The nanobody covered a mixed surface on the response regulator receiver domain-containing protein from Algoriphagus. A greasy patch on one helix lay beside polar loops, with acidic and basic groups close together at one edge. Receiver domains are signalling switches, typically controlled by phosphorylation of a conserved aspartate. Every structure and outcome described here was computed, with nothing measured at the bench. Residues are numbered sequentially along each chain.

Target sequence: MSESKKILVGEDSSIIINLTKNVLAFENYQMKAARNGKQVLEFLEKEPFDLILMDISMPVMDGVECTRLIRSHSNPAVSKLPIIAISGNIHNYTPEEFRRLGFDDFIQKPLDYDKVLATVKKILS

Starting nanobody sequence: QVQLVESGGGSVQAGGSLRLSCAASGVVSSIDYMGWFRQAPGKQREFVAAIKISDGKTYYADSVKGRFTITRDNAKNTMYLQMDSLKPEDTAVYYCNALVALRPDEEDDYWGQGTQVTVSS

Here is the predicted structure of the unmutated complex.
């Protein structure tokens, strides 16, 4: 049985969720989608993940607040997870600001899925 | 502010072909992706195919790859789904979907009303 990585994706768009799943499956990555930041936190309590793709703009709880709570989690298997930010307003943040917010990398919307896959592979390798 | 109207559904024998159309109107310049989902009776809505508007790159579910082709006529703001080698398991209501980015950090899904595709043995 192959060792596959599991990606948690915080995103509320059905198209984006399915396109991301399609691209990640090329590398046999498993994926679970959370449609808001609260659901991201709920899934992290129930099962392990290897990386989070976090849309900044989500309903209920946005990706910035969600990331802050993840980084303050008592379990290092959660608090140290790689988190890649996805934002349409990358100009509102410098790379240093993303780092201070707890993100390990970022991807500009609209998504280039070849870049999404390359970024995920880099972090998981 | 985006309206999607599907057409081209109908009944066909297994092995046959159908072509679905989805015409978009409204604020069409803000559409990032268009795609097709389908829902068979008693099942969850599932992804079929999508096309990125800016560069025309296409994506397909494994179950339809090689049999279905998604295209778009940008001048007409119309997306097409050519469905070949149809099987009874392709029977479903097919929904057009568009991902619309009215603001850089805010994207919304828009859905058509659906068109029935029935594939008989």
């Amino acid at each position: 049985m192959s060792e596959s990585k599991k990606i948690l994706v915080g995103e509320d768009s059905s198209i984006i969720i399915n396109l991301t799943k399609n691209v990640l499956a090329f590398e046999n990555y498993q994926m679970k989608a959370a449609r808001n930041g609260k659901q991201v936190l709920e899934f992290l309590e129930k099962e392990p993940f290897d990386l989070i793709l976090m849309d900044i703009s989500m309903p209920v709880m946005d990706g910035v607040e969600c990331t802050r709570l993840i980084r303050s989690h008592s379990n290092p298997a959660v608090s140290k997870l790689p988190i890649i930010a996805i934002s349409g307003n990358i100009h509102n943040y410098t790379p240093e600001e993303f780092r201070r917010l707890g993100f390990d990398d970022f991807i500009q919307k609209p998504l280039d899925y070849d870049k999404v896959l390359a970024t995920v592979k880099k972090i998981l390798s | 502010q985006v309206q999607l109207v599907e057409s081209g559904g109908g009944s066909v024998q297994a092995g046959g072909s159908l072509r679905l159309s989805c015409a978009a109107s409204g604020v069409v310049s803000s559409i990032d992706y268009m795609g097709w989902f389908r829902q068979a009776p008693g099942k969850q809505r599932e992804f079929v195919a999508a096309i990125k508007i800016s560069d025309g790159k296409t994506y397909y579910a494994d179950s339809v790859k090689g049999r279905f082709t998604i295209t778009r006529d940008n001048a007409k703001n119309t997306m097409y789904l050519q469905m070949d080698s149809l099987k009874p398991e392709d029977t479903a209501v097919y929904y057009c979907n568009a991902l619309v980015a009215l603001r850089p950090d805010e994207e919304d899904d828009y859905w058509g009303q659906g068109t029935q595709v029935t594939v008989s043995s």

In the starting model, the greasy patch comprised target residues I15, I16 and L19, with Y113 nearby. Binder residue Y33 in CDR1 lay against I15, L19 and Y113, and Y59 in CDR2 covered L19. The framework residues F37, F47 and W111 added contacts along the same helix. CDR3 reached the polar loops, where D105 met S57, S87, G88 and N89, E107 paired with K109, and D109 met S13 and S14. Each mutant below was compared with the parent, meaning the best design up to that point.

**Y59S, L99F and D105S**

This mutant changed one CDR2 and two CDR3 residues. In the parent, Y59 packed against target L19 and L99 against I16. D105 bonded through its side chain to S87, N89 and the backbone of G88, and through its own backbone to S57. Together, Y59S, L99F and D105S were predicted to weaken binding by a large margin, so the parent was kept. The model gave no reliable placement for the mutant, so its new contacts could not be read. A likely contributor was the loss of charge and reach at position 105, where serine is a poorer partner for several polar groups, but the three effects could not be separated.

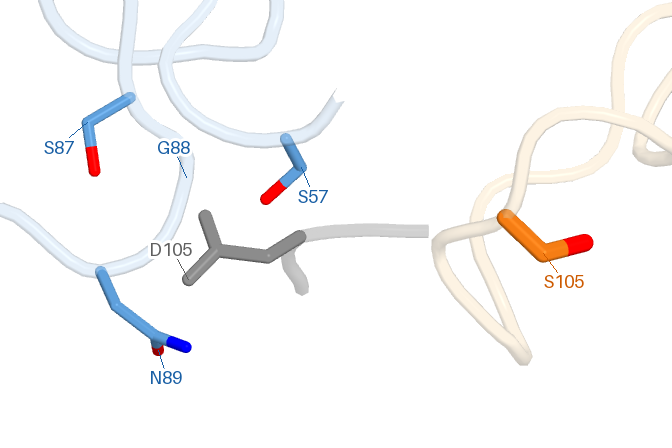
D105S modelled on the parent's pose, with the old side chain in gray, the new one in orange and target residues S57, S87, G88 and N89 in blue. Dashes in these pictures mark polar contacts in a single prediction; some don't hold up in repeat predictions, and the text doesn't count them.

**Y33E, A50Y and K52G**

Here Y33 was replaced in CDR1, and A50 and K52 in CDR2. Y33 packed on target I15, L19 and Y113 and bonded to the backbone of L111. A50 made only a glancing contact with L19, and K52 also bonded to the backbone of L111. The complex formed by the target and the binder bearing Y33E, A50Y and K52G was predicted to be looser than the parent's, and the parent stood. The modelled interface was too uncertain to show what replaced the old contacts. One plausible reason is that glutamate brought a negative charge to a largely greasy patch, though the other two mutations may have contributed.

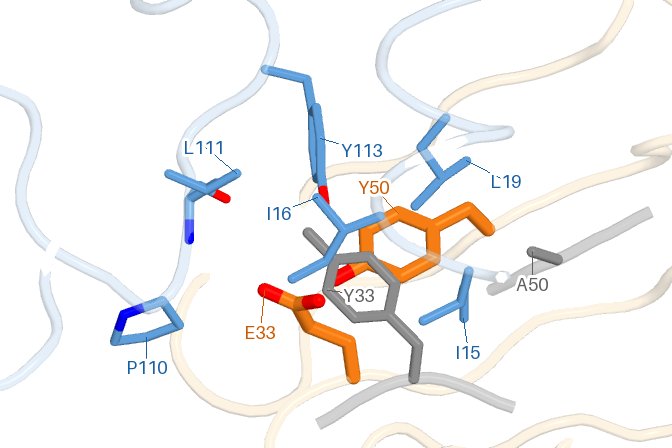
Y33E and A50Y beside target residues I15, I16, L19, P110, L111 and Y113.

**Y33K, L99H and D105L**

Y33 and D105 changed again, now alongside L99, and all three still had the parent contacts already described. The Y33K, L99H and D105L variant was predicted to bind the target far less tightly than the parent, which was retained. Again, no dependable pose was available. Leucine at 105 cannot form side-chain hydrogen bonds with the polar loops, while lysine at 33 would place a charge near isoleucine and leucine. Either could have hurt, and the mutant does not show which mattered more.

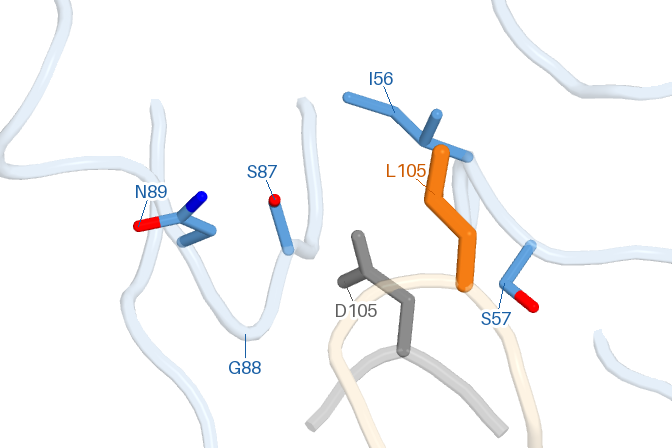
D105L beside target residues I56, S57, S87, G88 and N89.

**D109E**

This single CDR3 mutation kept the negative charge but lengthened the side chain. D109 had packed on target S13 and bonded to it, and had also bonded to the backbone of S14. Predicted affinity for the D109E variant went up, and it became the new parent. E109 packed on both serines and bonded to the side chain and backbone of S14. Elsewhere, the model lost Y33's bond to L111, K57's salt bridge with D114 and P104's packing on N89. The extra length probably helped the acid engage S14, enough to outweigh those losses in the prediction.

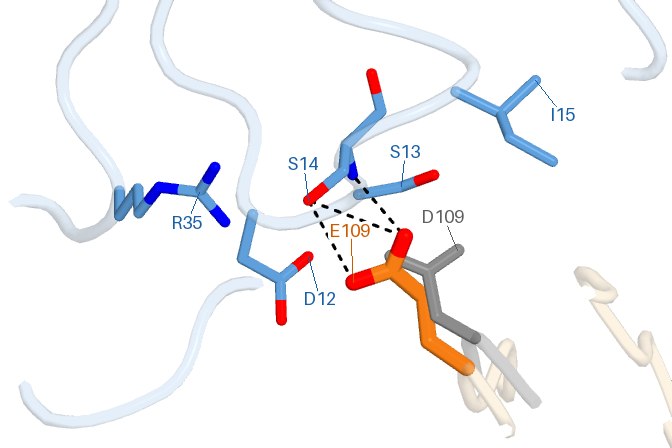
D109E beside target residues D12, S13, S14, I15 and R35.

**K57T and A101Q**

K57 in CDR2 and A101 in CDR3 had no steady contact with the target in this parent, as the lysine's earlier salt bridge had already gone. The computed affinity annotation for K57T with A101Q was an improvement over the parent, and both mutations were carried forward. Neither T57 nor Q101 gained a steady contact in the model. The contacts therefore do not explain the gain, nor do they show which mutation was responsible.

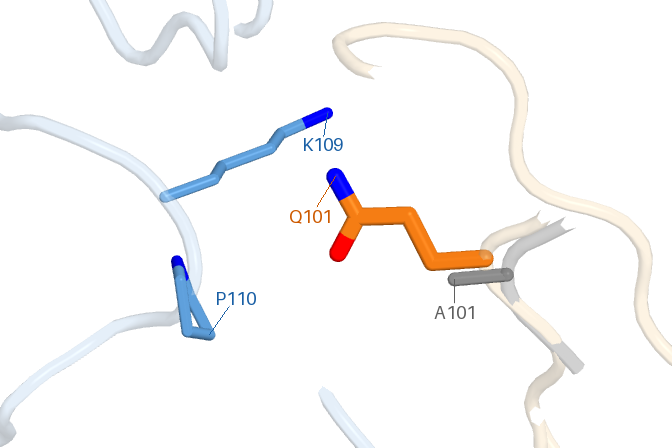
A101Q beside target residues K109 and P110.

**D55G, E106Y and E107D**

Binder residue D55, in CDR2, and E106, in CDR3, lacked steady target contacts. E107, also in CDR3, formed a salt bridge with target K109 and packed on it, but sat close to the like-charged target residues E11 and D55. D55G, E106Y and E107D together were predicted to weaken binding severely, and the parent was unchanged. With no trustworthy pose, the new contacts remained unknown. The loss could not be assigned to any one of the three mutations.

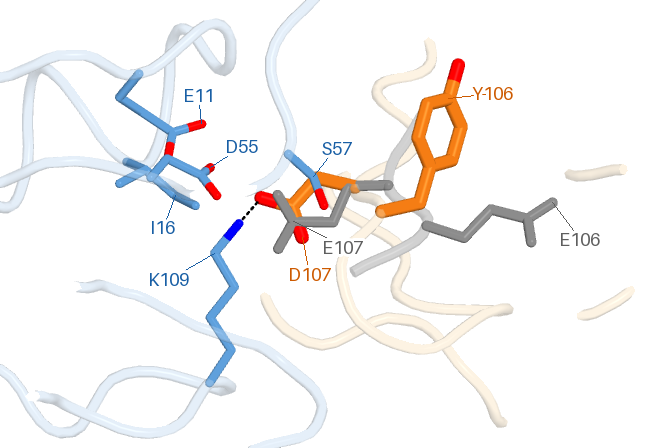
E107D and E106Y beside target residues E11, I16, D55, S57 and K109.

**V28T, D32L and E107D**

E107D was tried again, this time with two CDR1 mutations. V28 and D32 had no steady contact, while E107 kept the mixture of attraction to K109 and closeness to acids described above. The complex formed by the target and the binder bearing V28T, D32L and E107D was predicted to be much tighter than the parent's, and this mutant became the new parent. D107 kept the salt bridge with K109, gained a hydrogen bond from its own backbone to S57, and was near target D55 but no longer E11. L32 grazed P110, T28 touched nothing steadily, and Y33 regained its bond to the backbone of L111 and packed on P110. A50 now packed on I15, while D105 gave up its bond to S57 and its salt bridge with K109. The shorter acid may have fitted this crowded, charged corner better, but the gain belongs to the set.

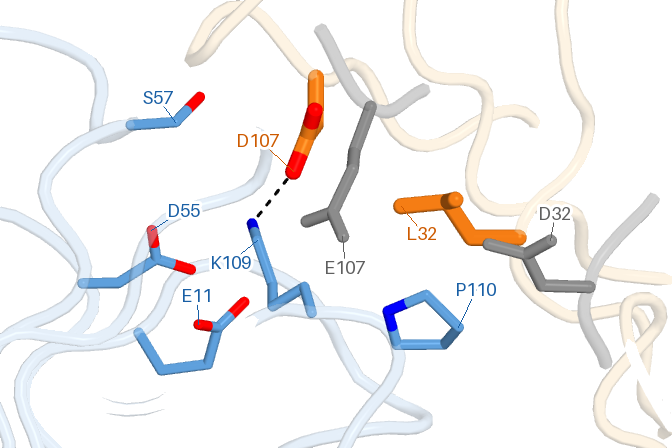
E107D and D32L beside target residues E11, D55, S57, K109 and P110.

**Y33Q, S54R and L99M**

By this stage Y33 packed on target I15, I16, L19 and P110 and bonded to the backbone of L111. S54 in CDR2 made slight contact with P110, and L99 packed on S13 and I16. The Y33Q, S54R and L99M variant was predicted to bind the target far less tightly than the parent, which was kept. The mutant's pose could not be modelled with confidence. Glutamine is polar and lacks an aromatic ring, so it probably suited the greasy patch less well than tyrosine, although the companion mutations leave this unproven.

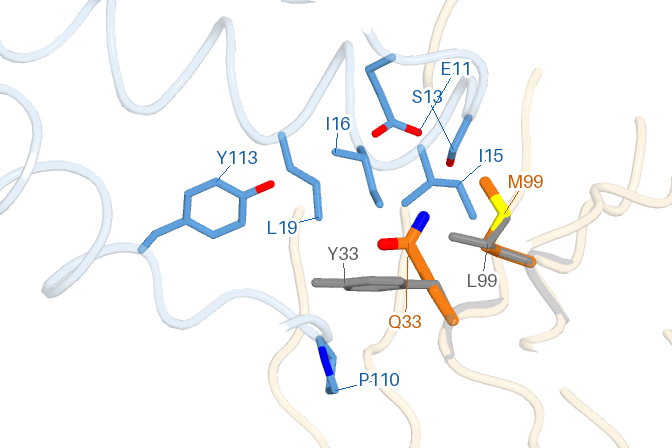
Y33Q and L99M modelled on the parent's pose beside target residues E11, S13, I15, I16, L19, P110 and Y113.

**M34T**

M34, in CDR1, made only a light contact with target I15. Predicted affinity for the M34T variant went down, and the parent remained in place. T34 still touched I15 lightly, so the listed contacts hardly changed. Threonine's smaller, more polar side chain may have been a poorer neighbour for isoleucine, but the model offers little direct evidence.

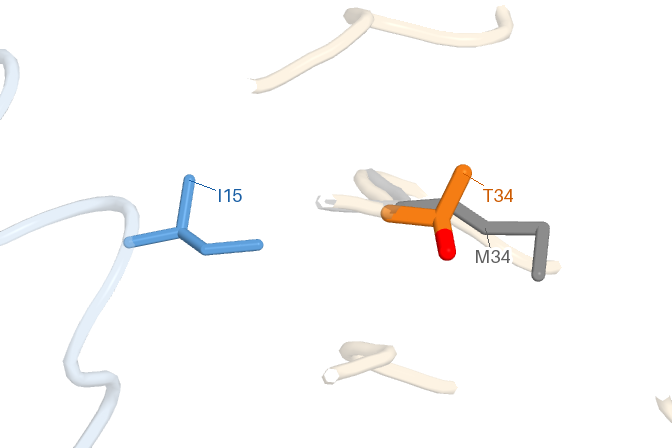
M34T beside target residue I15.

**Y33F, Y59K and E106D**

Y33 still had its broad contacts and its bond to L111, Y59 packed on target L19, and E106 only brushed S57. The computed affinity annotation for Y33F, Y59K and E106D was a large decline from the parent, which was retained. No reliable pose emerged. Phenylalanine keeps the ring at 33 but lacks the hydroxyl needed for the bond to L111, while lysine at 59 sets a charge against leucine. Both are plausible causes, and neither was isolated.

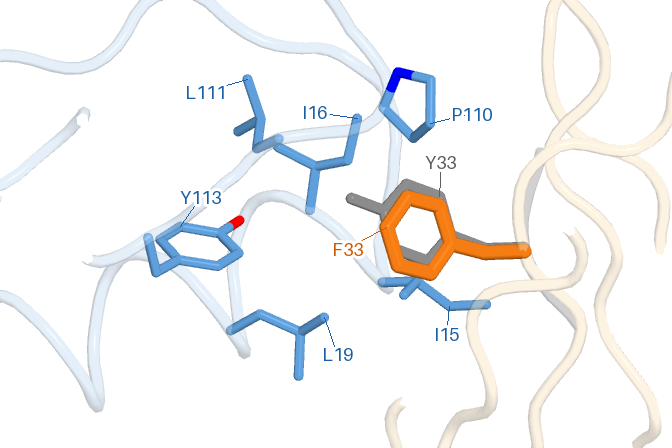
Y33F modelled on the parent's pose beside target residues I15, I16, L19, P110, L111 and Y113.

**Y33D, Y59L and P104V**

This mutant altered the same two tyrosines, together with P104 in CDR3, which packed on target N89. Y33 and Y59 had the contacts just described. Y33D, Y59L and P104V were predicted to weaken binding greatly, and the parent was not replaced. The mutant's contacts could not be resolved. Aspartate at 33 is small and charged, a likely mismatch for the greasy patch, but the changes at 59 and 104 could also have contributed.

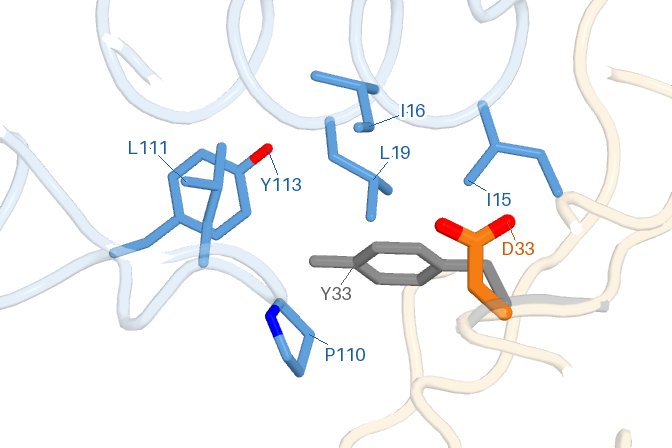
Y33D modelled on the parent's pose beside target residues I15, I16, L19, P110, L111 and Y113.

**S29G, K52V and E106Y**

S29 in CDR1 had no steady target contact. K52 packed on target P110 and bonded to the backbone of L111, and E106 brushed S57. The complex formed by the target and the binder bearing S29G, K52V and E106Y was predicted to be tighter than the parent's, so all three mutations were carried forward. V52 kept the packing on P110 but lost the bond to L111. G29 made no steady contact, and Y106 still only brushed S57. An uncharged, greasy valine may suit proline well, but the contacts do not show which mutation produced the gain.

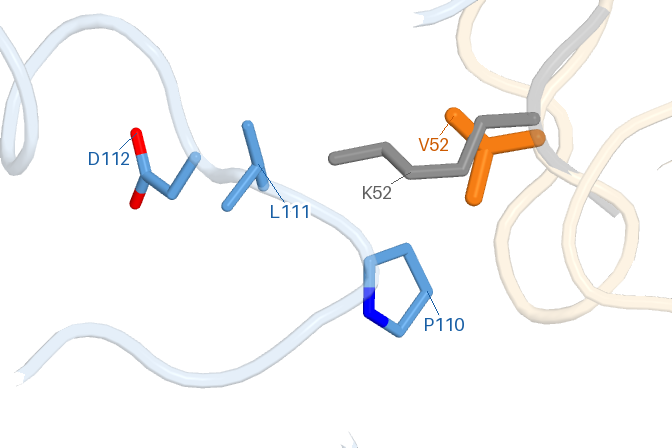
K52V beside target residues P110, L111 and D112.

**Y106M**

The newly introduced Y106, in CDR3, was replaced alone. It had touched target S57 only lightly. The Y106M variant was predicted to bind the target about as well as the parent, and the parent was kept. M106 made the same light contact, which fits a position where the side chain contributes little.

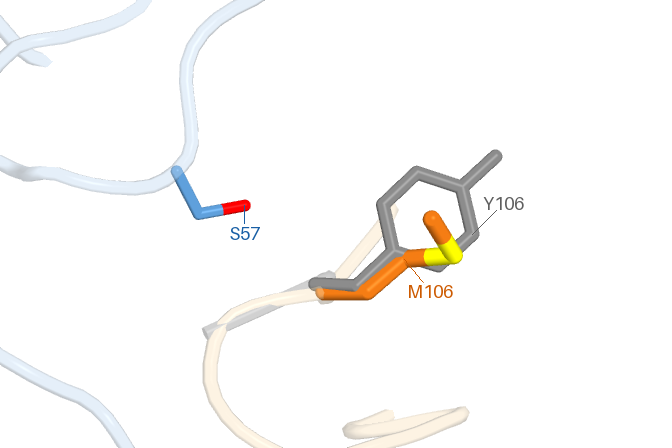
Y106M beside target residue S57.

**Y33V**

This mutation tested Y33 on its own, with its packing on target I15, I16, L19 and P110 and its bond to the backbone of L111 all in place. Predicted affinity for the Y33V variant went down sharply, and the parent stood. V33 packed only on I15 and L19, and the pose shifted. V52 lost P110, L99 lost S13, and Q101 lost a bond to the backbone of G88 that the parent had by then acquired. Valine is greasy but small and has no hydroxyl, so it probably could not replace tyrosine's broad contact or its hydrogen bond.

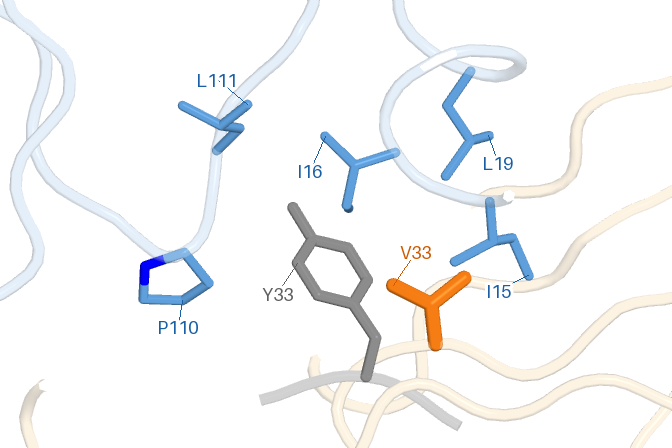
Y33V beside target residues I15, I16, L19, P110 and L111.

**Y33M and L99Y**

Y33 had the same contacts as before, and L99 packed on target S13 and I16. The computed affinity annotation for Y33M with L99Y was a decline from the parent, which was again retained. M33 packed on I15 and I16 but lost L19, P110 and the bond to L111. Y99 kept both of L99's contacts and added bonds to E11, D55 and K109. However, Q101 and D105 lost their bonds to the backbone of G88, and P104 lost N89. The new bonds at 99 did not offset the combined losses in the prediction, though the two mutations cannot be judged separately.

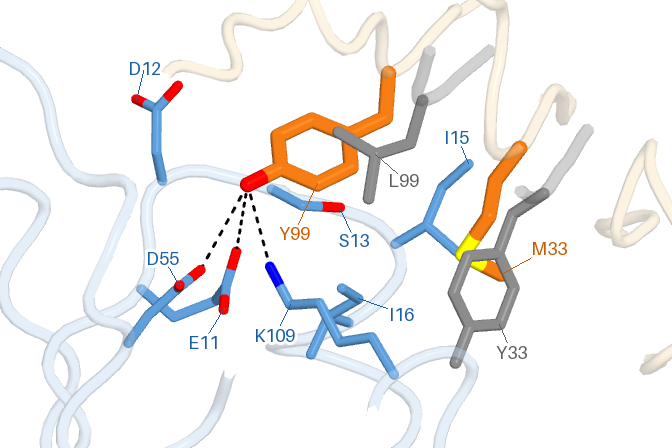
Y33M and L99Y beside target residues E11, D12, S13, I15, I16, D55 and K109.

**What this target wants from a binder**

The overall best design was the mutant that introduced S29G, K52V and E106Y, which also carried the earlier gains. It was predicted to bind far better than the starting nanobody.

Final nanobody sequence: QVQLVESGGGSVQAGGSLRLSCAASGVTGSILYMGWFRQAPGKQREFVAAIVISDGTTYYADSVKGRFTITRDNAKNTMYLQMDSLKPEDTAVYYCNALVQLRPDYDDEYWGQGTQVTVSS

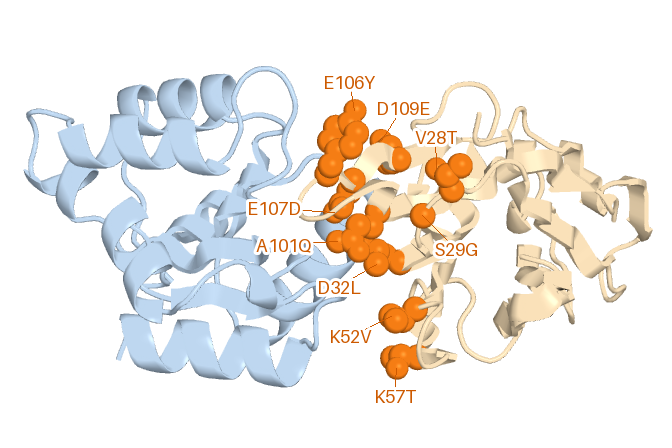
The whole final complex, with the target in pale blue, the binder in pale orange and the side chains that differ from the start as orange spheres.

The predictions favored tyrosine at binder position 33. It covered target I15, I16, L19 and P110 and bonded to the backbone of L111. All seven replacements there accompanied a decline, and valine did so alone. Charged, polar or smaller side chains are therefore best avoided at this position. Y59 over L19 and L99 over I16 also appear worth keeping, but their replacements were always tested in company, so that advice is less certain.

At the polar loops, an acid at 105 appears useful for bonding to S87 and the backbone of G88, although both replacements came with other mutations. At 109, glutamate was favored over aspartate in a direct test, and in the final model it also paired with target R35. Aspartate at 107 kept the salt bridge with K109. It appeared in one much weaker and one much stronger mutant, so its value may depend on its companions. Any added negative charge here should be weighed against target residues E11, D12 and D55.

Valine at 52 was compatible with P110, while position 106 tolerated tyrosine or methionine equally well. Methionine at 34 was favored over threonine despite its slight contact. The framework residues F37, F47 and W111 supported the helix contacts throughout but were never varied, so their importance remains untested.